# Designing a nanobody against a CapF domain protein

The target is a capsular polysaccharide assembling protein CapF C-terminal domain-containing protein from Pseudomonadota.

Target sequence: MFEFDLMTKAKNWDVPYYIEPLVRHSDERGALFEAMRFTSQNIPTGGQVYVYTVEPGVRRGDHYHAKKMEWFSCVSGTVRLLMKTPQRDLVDEVLDSDAPKMVYAGPGTSHAVVNETGITAVVVAYASKEFDPSNPDTILEPAD

Starting nanobody, numbered sequentially along its chain: EVQLVESGGGLVQAGGSLRLSCVASGITRLSSIMAWYRQPPGNERDWVATIYKKKTYYADSVKGRFTVSRDNAKNTLYLQMNSLEPEDTATYYCWDEFRMIWGQGTLVTVSS

Backbone model:
Amino acid sequence: MFEFDLMTKAKNWDVPYYIEPLVRHSDERGALFEAMRFTSQNIPTGGQVYVYTVEPGVRRGDHYHAKKMEWFSCVSGTVRLLMKTPQRDLVDEVLDSDAPKMVYAGPGTSHAVVNETGITAVVVAYASKEFDPSNPDTILEPAD
Amino acid sequence: EVQLVESGGGLVQAGGSLRLSCVASGITRLSSIMAWYRQPPGNERDWVATIYKKKTYYADSVKGRFTVSRDNAKNTLYLQMNSLEPEDTATYYCWDEFRMIWGQGTLVTVSS
């Protein structure tokens, strides 16, 4: 009786952003967490997965997308996430891979990651559309 | 430390030409996707041109007048701007798509 009928169902992606903790499963062999579940989280298919590193002292991003939605998680190391919404709200979060989070950045929300640590960080990201070099959806905008 | 440094901006009369350069330091080669953006005074940043390996792409407003090119031996991206118009006045930025970095820009002013 108290199944998913009583719980919040599909995510509403018309918000400027959100950040949600992920469950990390670990034992003596390592760790696993599900960064994204397309159907159950109502994430659109047909997009593009990115994996990138952020070396110590590096800042990446400072842009938003006019149409693309983007989901990402720090899967190794730690980065500081900066975001600025279309309403000019500022977000400053720590993405620590030991307590992983999924970040959604909606259209118009500029974002940047900063590695203020001494070790390389790794980010896995998904964009709702593939990169189109003839019509890039990227607009340069500082996230702070 | 990785940096992109744009240069070659300045004041030019309408109908004139300029060549912008973007030199990358702290890396051994440019990314396969490099782009130019521009920010007109008081406006949002607009895409200008992209070079993806050997293919080039242009915004409609600059097609036929601007040419993007690269010299991998010099780690340099170029933008040749011909038949400049006052609406081309902007700060021009080099963008490395895969590294997700851009520089401080170089100002181009086109006077009538």

Every structure and outcome here is a computational prediction, and none has been measured in the lab.

## CDR3 beside target F131

True or false: would E97Y cost the binder some of its predicted binding?

Result: False; it gains binding in the model. Glutamate and tyrosine both rest against target F131, but an aromatic ring is probably a better partner for that nonpolar side chain than a carboxylate. Binder W95 now reaches F131 too, and binder T50 gains a hydrogen bond to the backbone of target P133. This mutant becomes the working design.

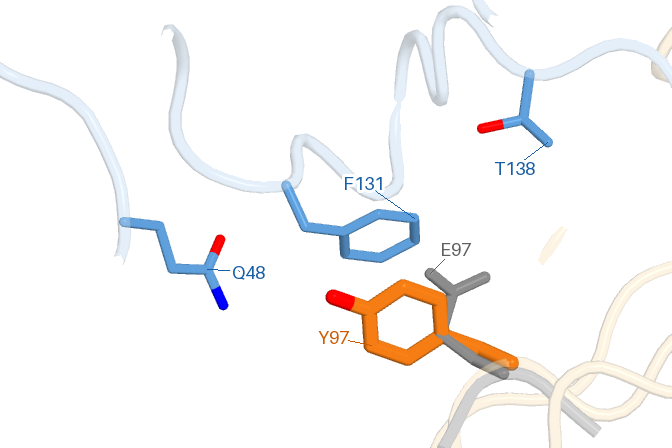
E97Y beside target Q48, F131 and T138, with the old side chain gray, the new one orange and target residues blue. The close-ups each come from a single predicted structure, whose polar contacts are dashed; the text goes by what most predictions agree on, which may be fewer bonds.

What does Y97D do to predicted affinity?

Result: It lowers it. The short, charged aspartate only grazes target F131, and binder W95 loses that contact as well. Hydrogen bonds to the target backbone at P133 and L140 also disappear. The working design keeps Y97.

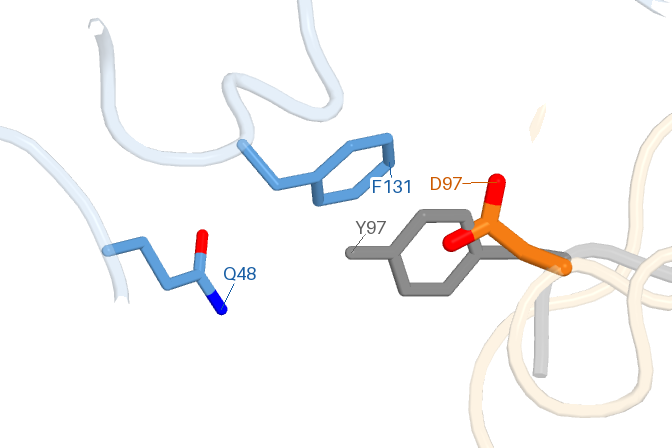
Y97D with target Q48 and F131.

Does W95L make the binder less effective at binding in the model?

Result: Yes, far less effective. Binder W95 lies against target F131, T138 and L140, whereas the leucine mutant cannot be placed reliably on the target. Leucine is hydrophobic but may be too small to span those residues, and the edit is dropped.

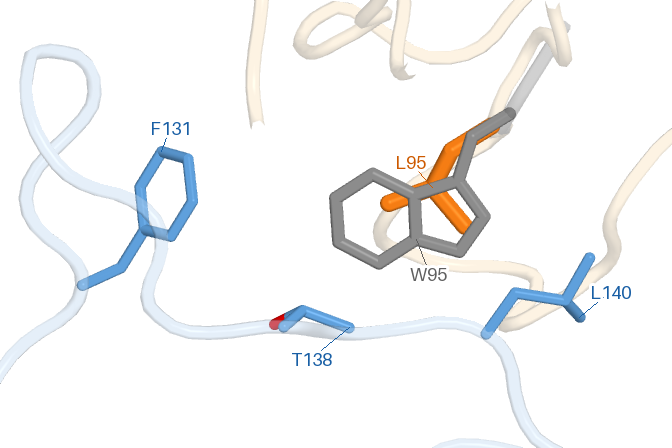
W95L with target F131, T138 and L140.

Is the W95I mutant predicted to be a poorer binder than the working design?

Result: Yes, a much poorer one. Again no dependable complex emerges, so there are no new contacts to inspect. Together, the two aliphatic replacements suggest that this patch needs the broad, flat ring of tryptophan. Binder W95 stays.

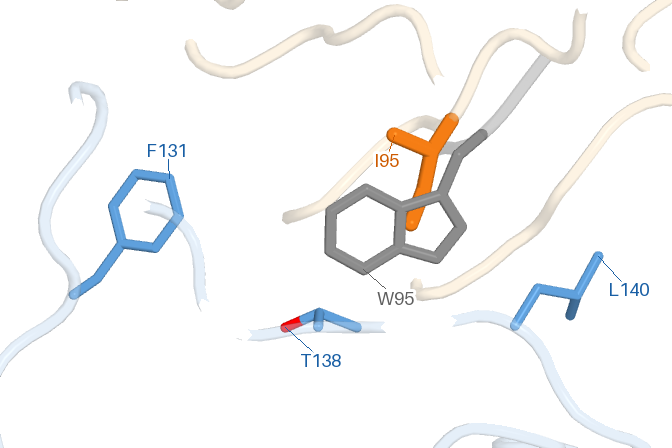
W95I with target F131, T138 and L140.

With Y97N, would the binder be expected to hold the target more firmly?

Result: No, far less firmly. Asparagine removes the ring that meets target F131, and the binding arrangement becomes uncertain. Since asparagine is neutral, negative charge is unlikely to be the whole problem with glutamate and aspartate here. Binder Y97 remains.

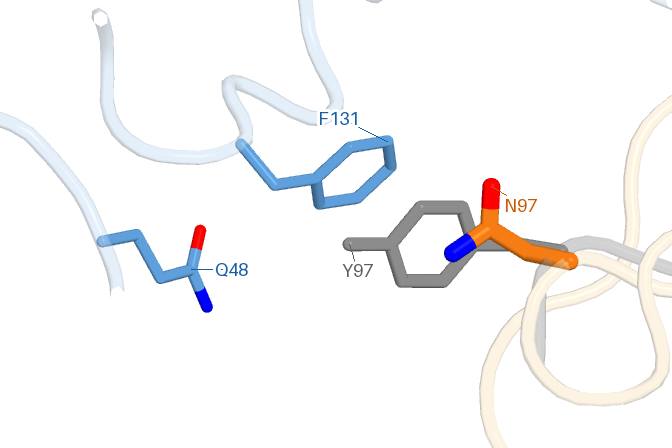
Y97N with target Q48 and F131.

## CDR2 at target P133 and S134

True or false: would Y57Q take away some of the binder's modelled binding?

Result: True, a great deal is lost. Binder Y57 sits against P133 and S134 in a target loop, while the glutamine mutant has no convincing placement. A flexible polar chain probably covers the proline less well than a ring does. The edit is discarded.

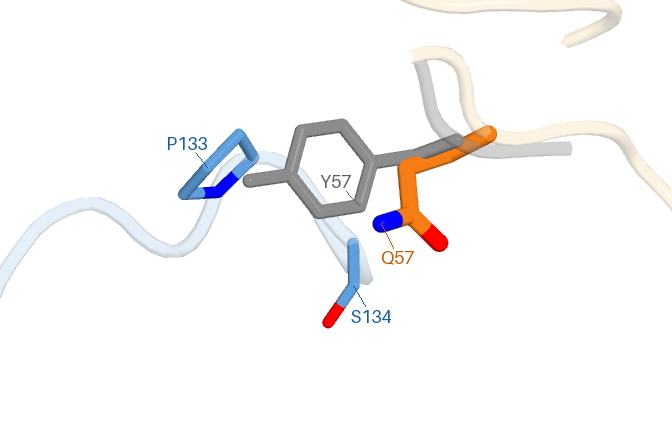
Y57Q with target P133 and S134.

What does Y57F do to computed affinity?

Result: It raises it. Phenylalanine keeps the contacts with target P133 and S134, so the hydroxyl appears dispensable, and omitting it may make the ring easier to bury. Binder R45 also gains a hydrogen bond from its backbone to that of target L140. Y57F joins E97Y in the working design.

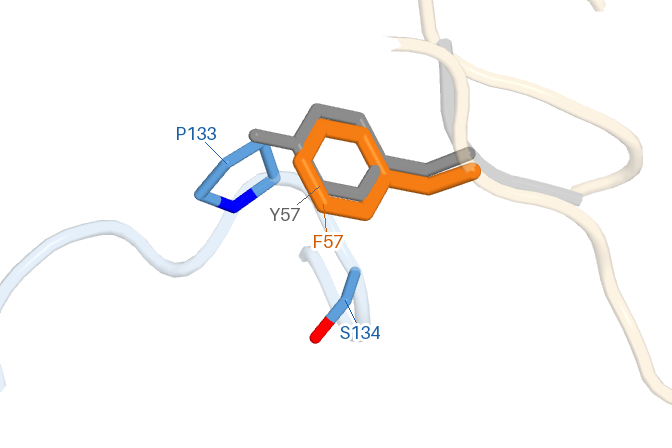
Y57F with target P133 and S134.

## The CDR loops around target H63 and F131

Does T28I/Y52K/F98Y/M100D make the binder less effective in the model?

Result: No, it is predicted to bind more effectively. Binder position 100 trades methionine's packing against target Y50, Y52 and R60 for an aspartate hydrogen bond to target H63. Binder Y97 gains a hydrogen bond to target Q48, although binder R45 loses its bonds to target L140.

The other edited positions make little contact: 28 has no steady partner, 52 only brushes target P133 before and after, and 98 loses a faint touch on target R60. M100D changes the contacts most, but this mutant cannot assign the credit. All four edits carry forward.

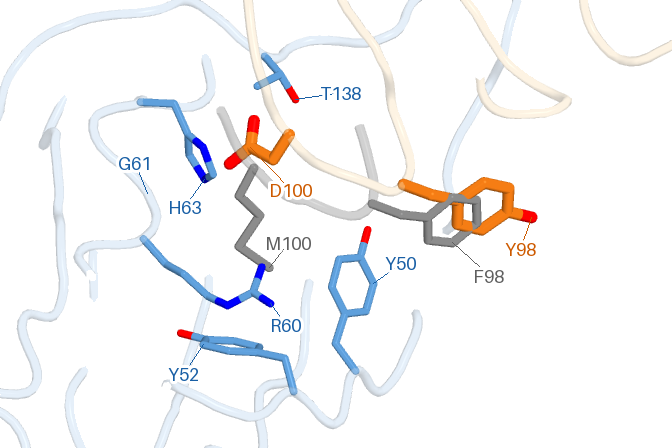
M100D and F98Y with target Y50, Y52, R60, G61, H63 and T138.

Is the I33V/F57V/Y97F/D100A mutant a poorer predicted binder than the working design?

Result: Yes, far poorer, with no trustworthy bound structure. Y97F removes the hydroxyl that bonds to target Q48 and Y50, and D100A removes the carboxylate that bonds to target H63. The valines shrink the side chains facing target F131 and P133. Any of these could contribute, and none is kept.

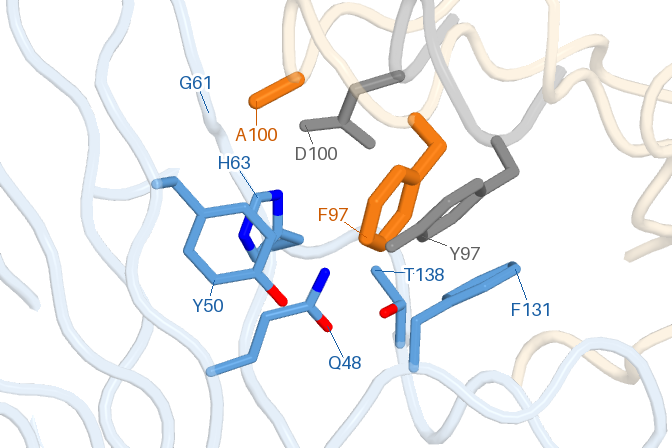
Y97F and D100A with target Q48, Y50, G61, H63, F131 and T138.

With D100F, would the modelled binder grip the target more firmly?

Result: No, much less firmly. Phenylalanine lies against target Y50, Y52 and R60, and its backbone bonds to that of target G61, but the hydrogen bond to target H63 is gone. That polar interaction may matter more than the added packing. Binder D100 stays.

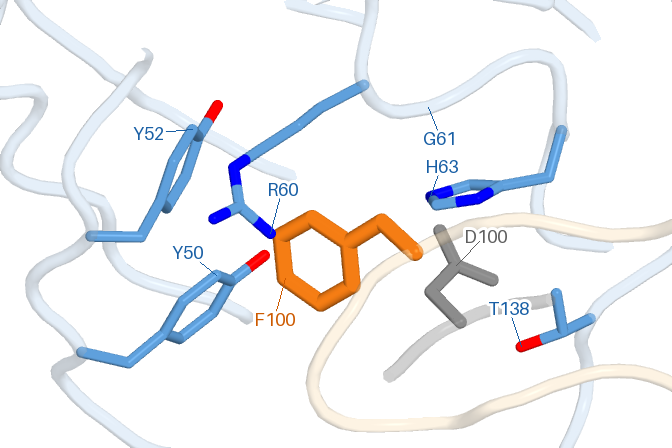
D100F with target Y50, Y52, R60, G61, H63 and T138.

True or false: would I33V alone cost the binder some predicted binding?

Result: False; predicted binding stays about the same. Valine, one carbon smaller, still reaches target F131 from CDR1, though binder Y37 loses its packing against target T138. This suggests that I33V was not, by itself, behind the earlier four-edit loss. The working design keeps I33.

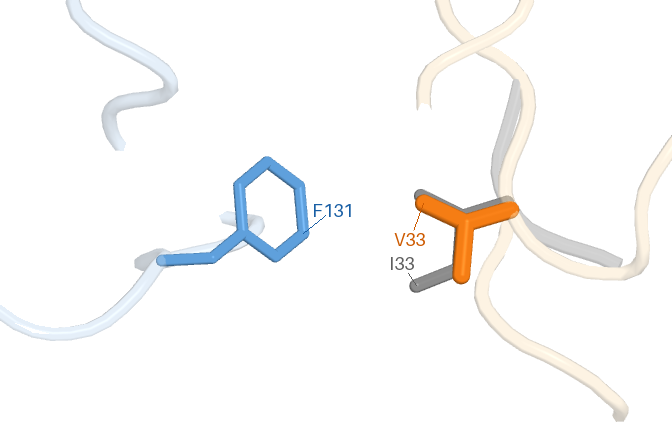
I33V with target F131.

What does T50G/Y97G/R99K/D100E do to expected affinity?

Result: It lowers it sharply, and the model cannot settle on a complex. The glycines strip away side chains that meet target P133 and F131, and may loosen the binder's backbone. D100E lengthens the side chain that bonds to target H63, while R99K alters one that scarcely meets target R60. Their effects cannot be separated, and all are dropped.

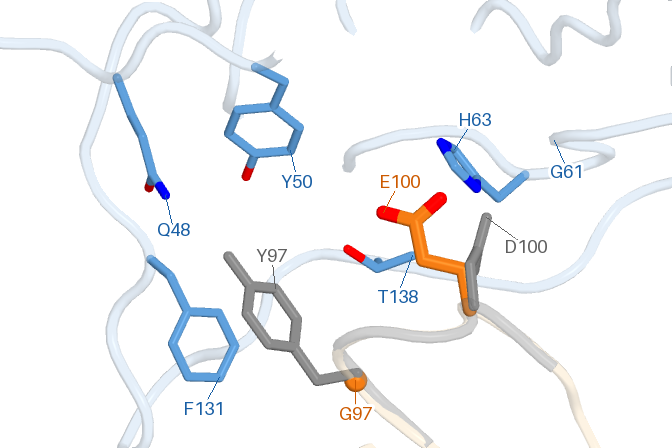
Y97G and D100E, laid onto the earlier design's pose, with target Q48, Y50, G61, H63, F131 and T138.

Does D100Y leave the binder less effective in the prediction?

Result: Yes, far less effective. Tyrosine contacts target Y50, Y52, R60, G61 and H63 and makes a backbone hydrogen bond with G61. Yet the hydrogen bond to H63 is lost, as is the one from binder Y97 to target Q48. Both aromatic replacements point to a preference for a small, acidic acceptor near target H63 and R60. The edit is rejected.

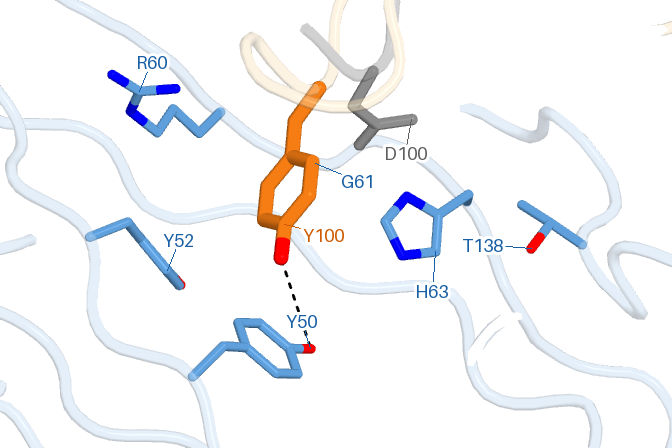
D100Y with target Y50, Y52, R60, G61, H63 and T138.

## The target's proline loop and its surroundings

Is the T50I mutant computed to be a poorer binder than the working design?

Result: No, it is a better predicted binder. This CDR2 position gives up a hydrogen bond to the backbone of target P133 but now touches both P133 and P136. The two nonpolar proline rings plausibly suit isoleucine.

Elsewhere, binder Y37 and R45 regain contacts with target L140, and binder E44 meets target I139. Binder W95 loses target F131 and P136, and binder Y97 loses its bond to target Q48, so those contacts seem optional. T50I enters the working design.

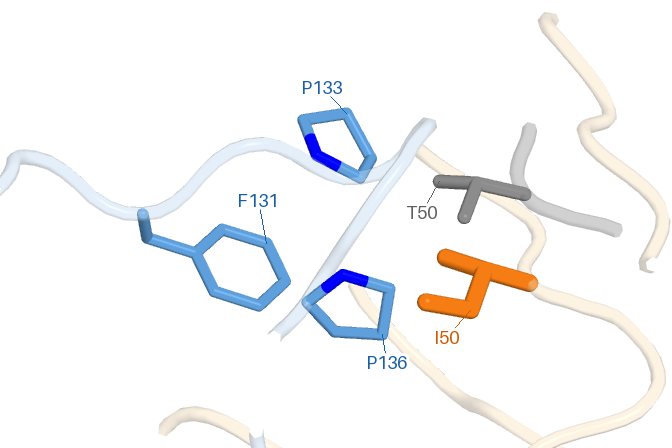
T50I with target F131, P133 and P136.

With I28T/K52L/Y97K/D100Q, would the binder be expected to hold on more firmly?

Result: No, less firmly. Binder positions 28 and 52 still make little or no contact. K97 reaches target F131 but offers no ring. Q100 keeps aspartate's contacts with target R60 and G61 but lacks the bond to H63, and binder R45 loses its salt bridge with target E141. No single edit can be blamed, and none is adopted.

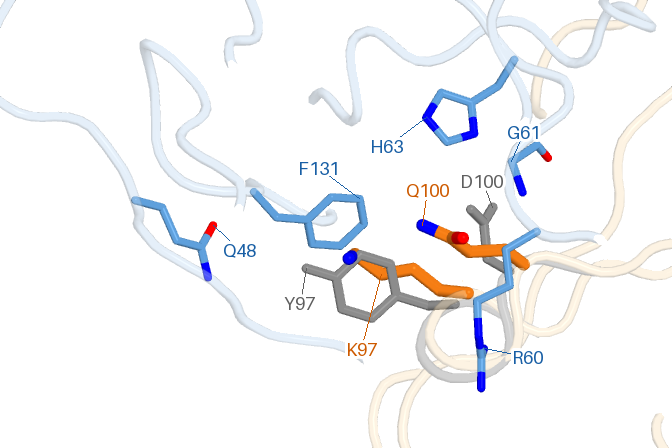
D100Q and Y97K with target Q48, R60, G61, H63 and F131.

## The whole interface

The best design carries T28I/T50I/Y52K/Y57F/E97Y/F98Y/M100D. It is predicted to bind far better than the starting nanobody, with a confidently modelled interface.

Its sequence: EVQLVESGGGLVQAGGSLRLSCVASGIIRLSSIMAWYRQPPGNERDWVAIIKKKKTFYADSVKGRFTVSRDNAKNTLYLQMNSLEPEDTATYYCWDYYRDIWGQGTLVTVSS

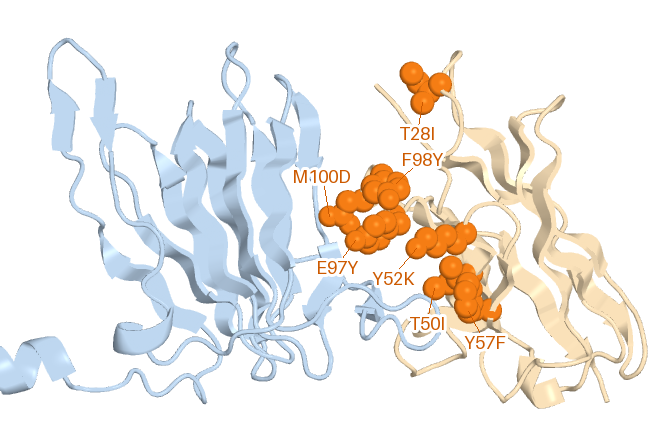
The final complex, with the target pale blue, the binder pale orange and side chains that differ from the start as orange spheres.

The predictions favor a binder with three well-placed rings: tryptophan at 95 against target T138 and L140, tyrosine at 97 against target F131, and phenylalanine at 57 against target P133 and S134. They also favor hydrophobic isoleucine at 50, against the target's two prolines, and compact aspartate at 100, bonding to target H63. Binder position 33 accepts isoleucine or valine.

Framework residues complete the modelled interface. Binder Y37 and R45 bond to the target backbone at T138 and L140, while W47 and W102 cover target P136 and P142, respectively. None of these four was edited, so their importance is inferred from contacts alone.

The predictions argue against aliphatic replacements at binder position 95, small polar residues at 97, glutamine at 57 and bulky aromatics at 100, even when those aromatics touch more of the target.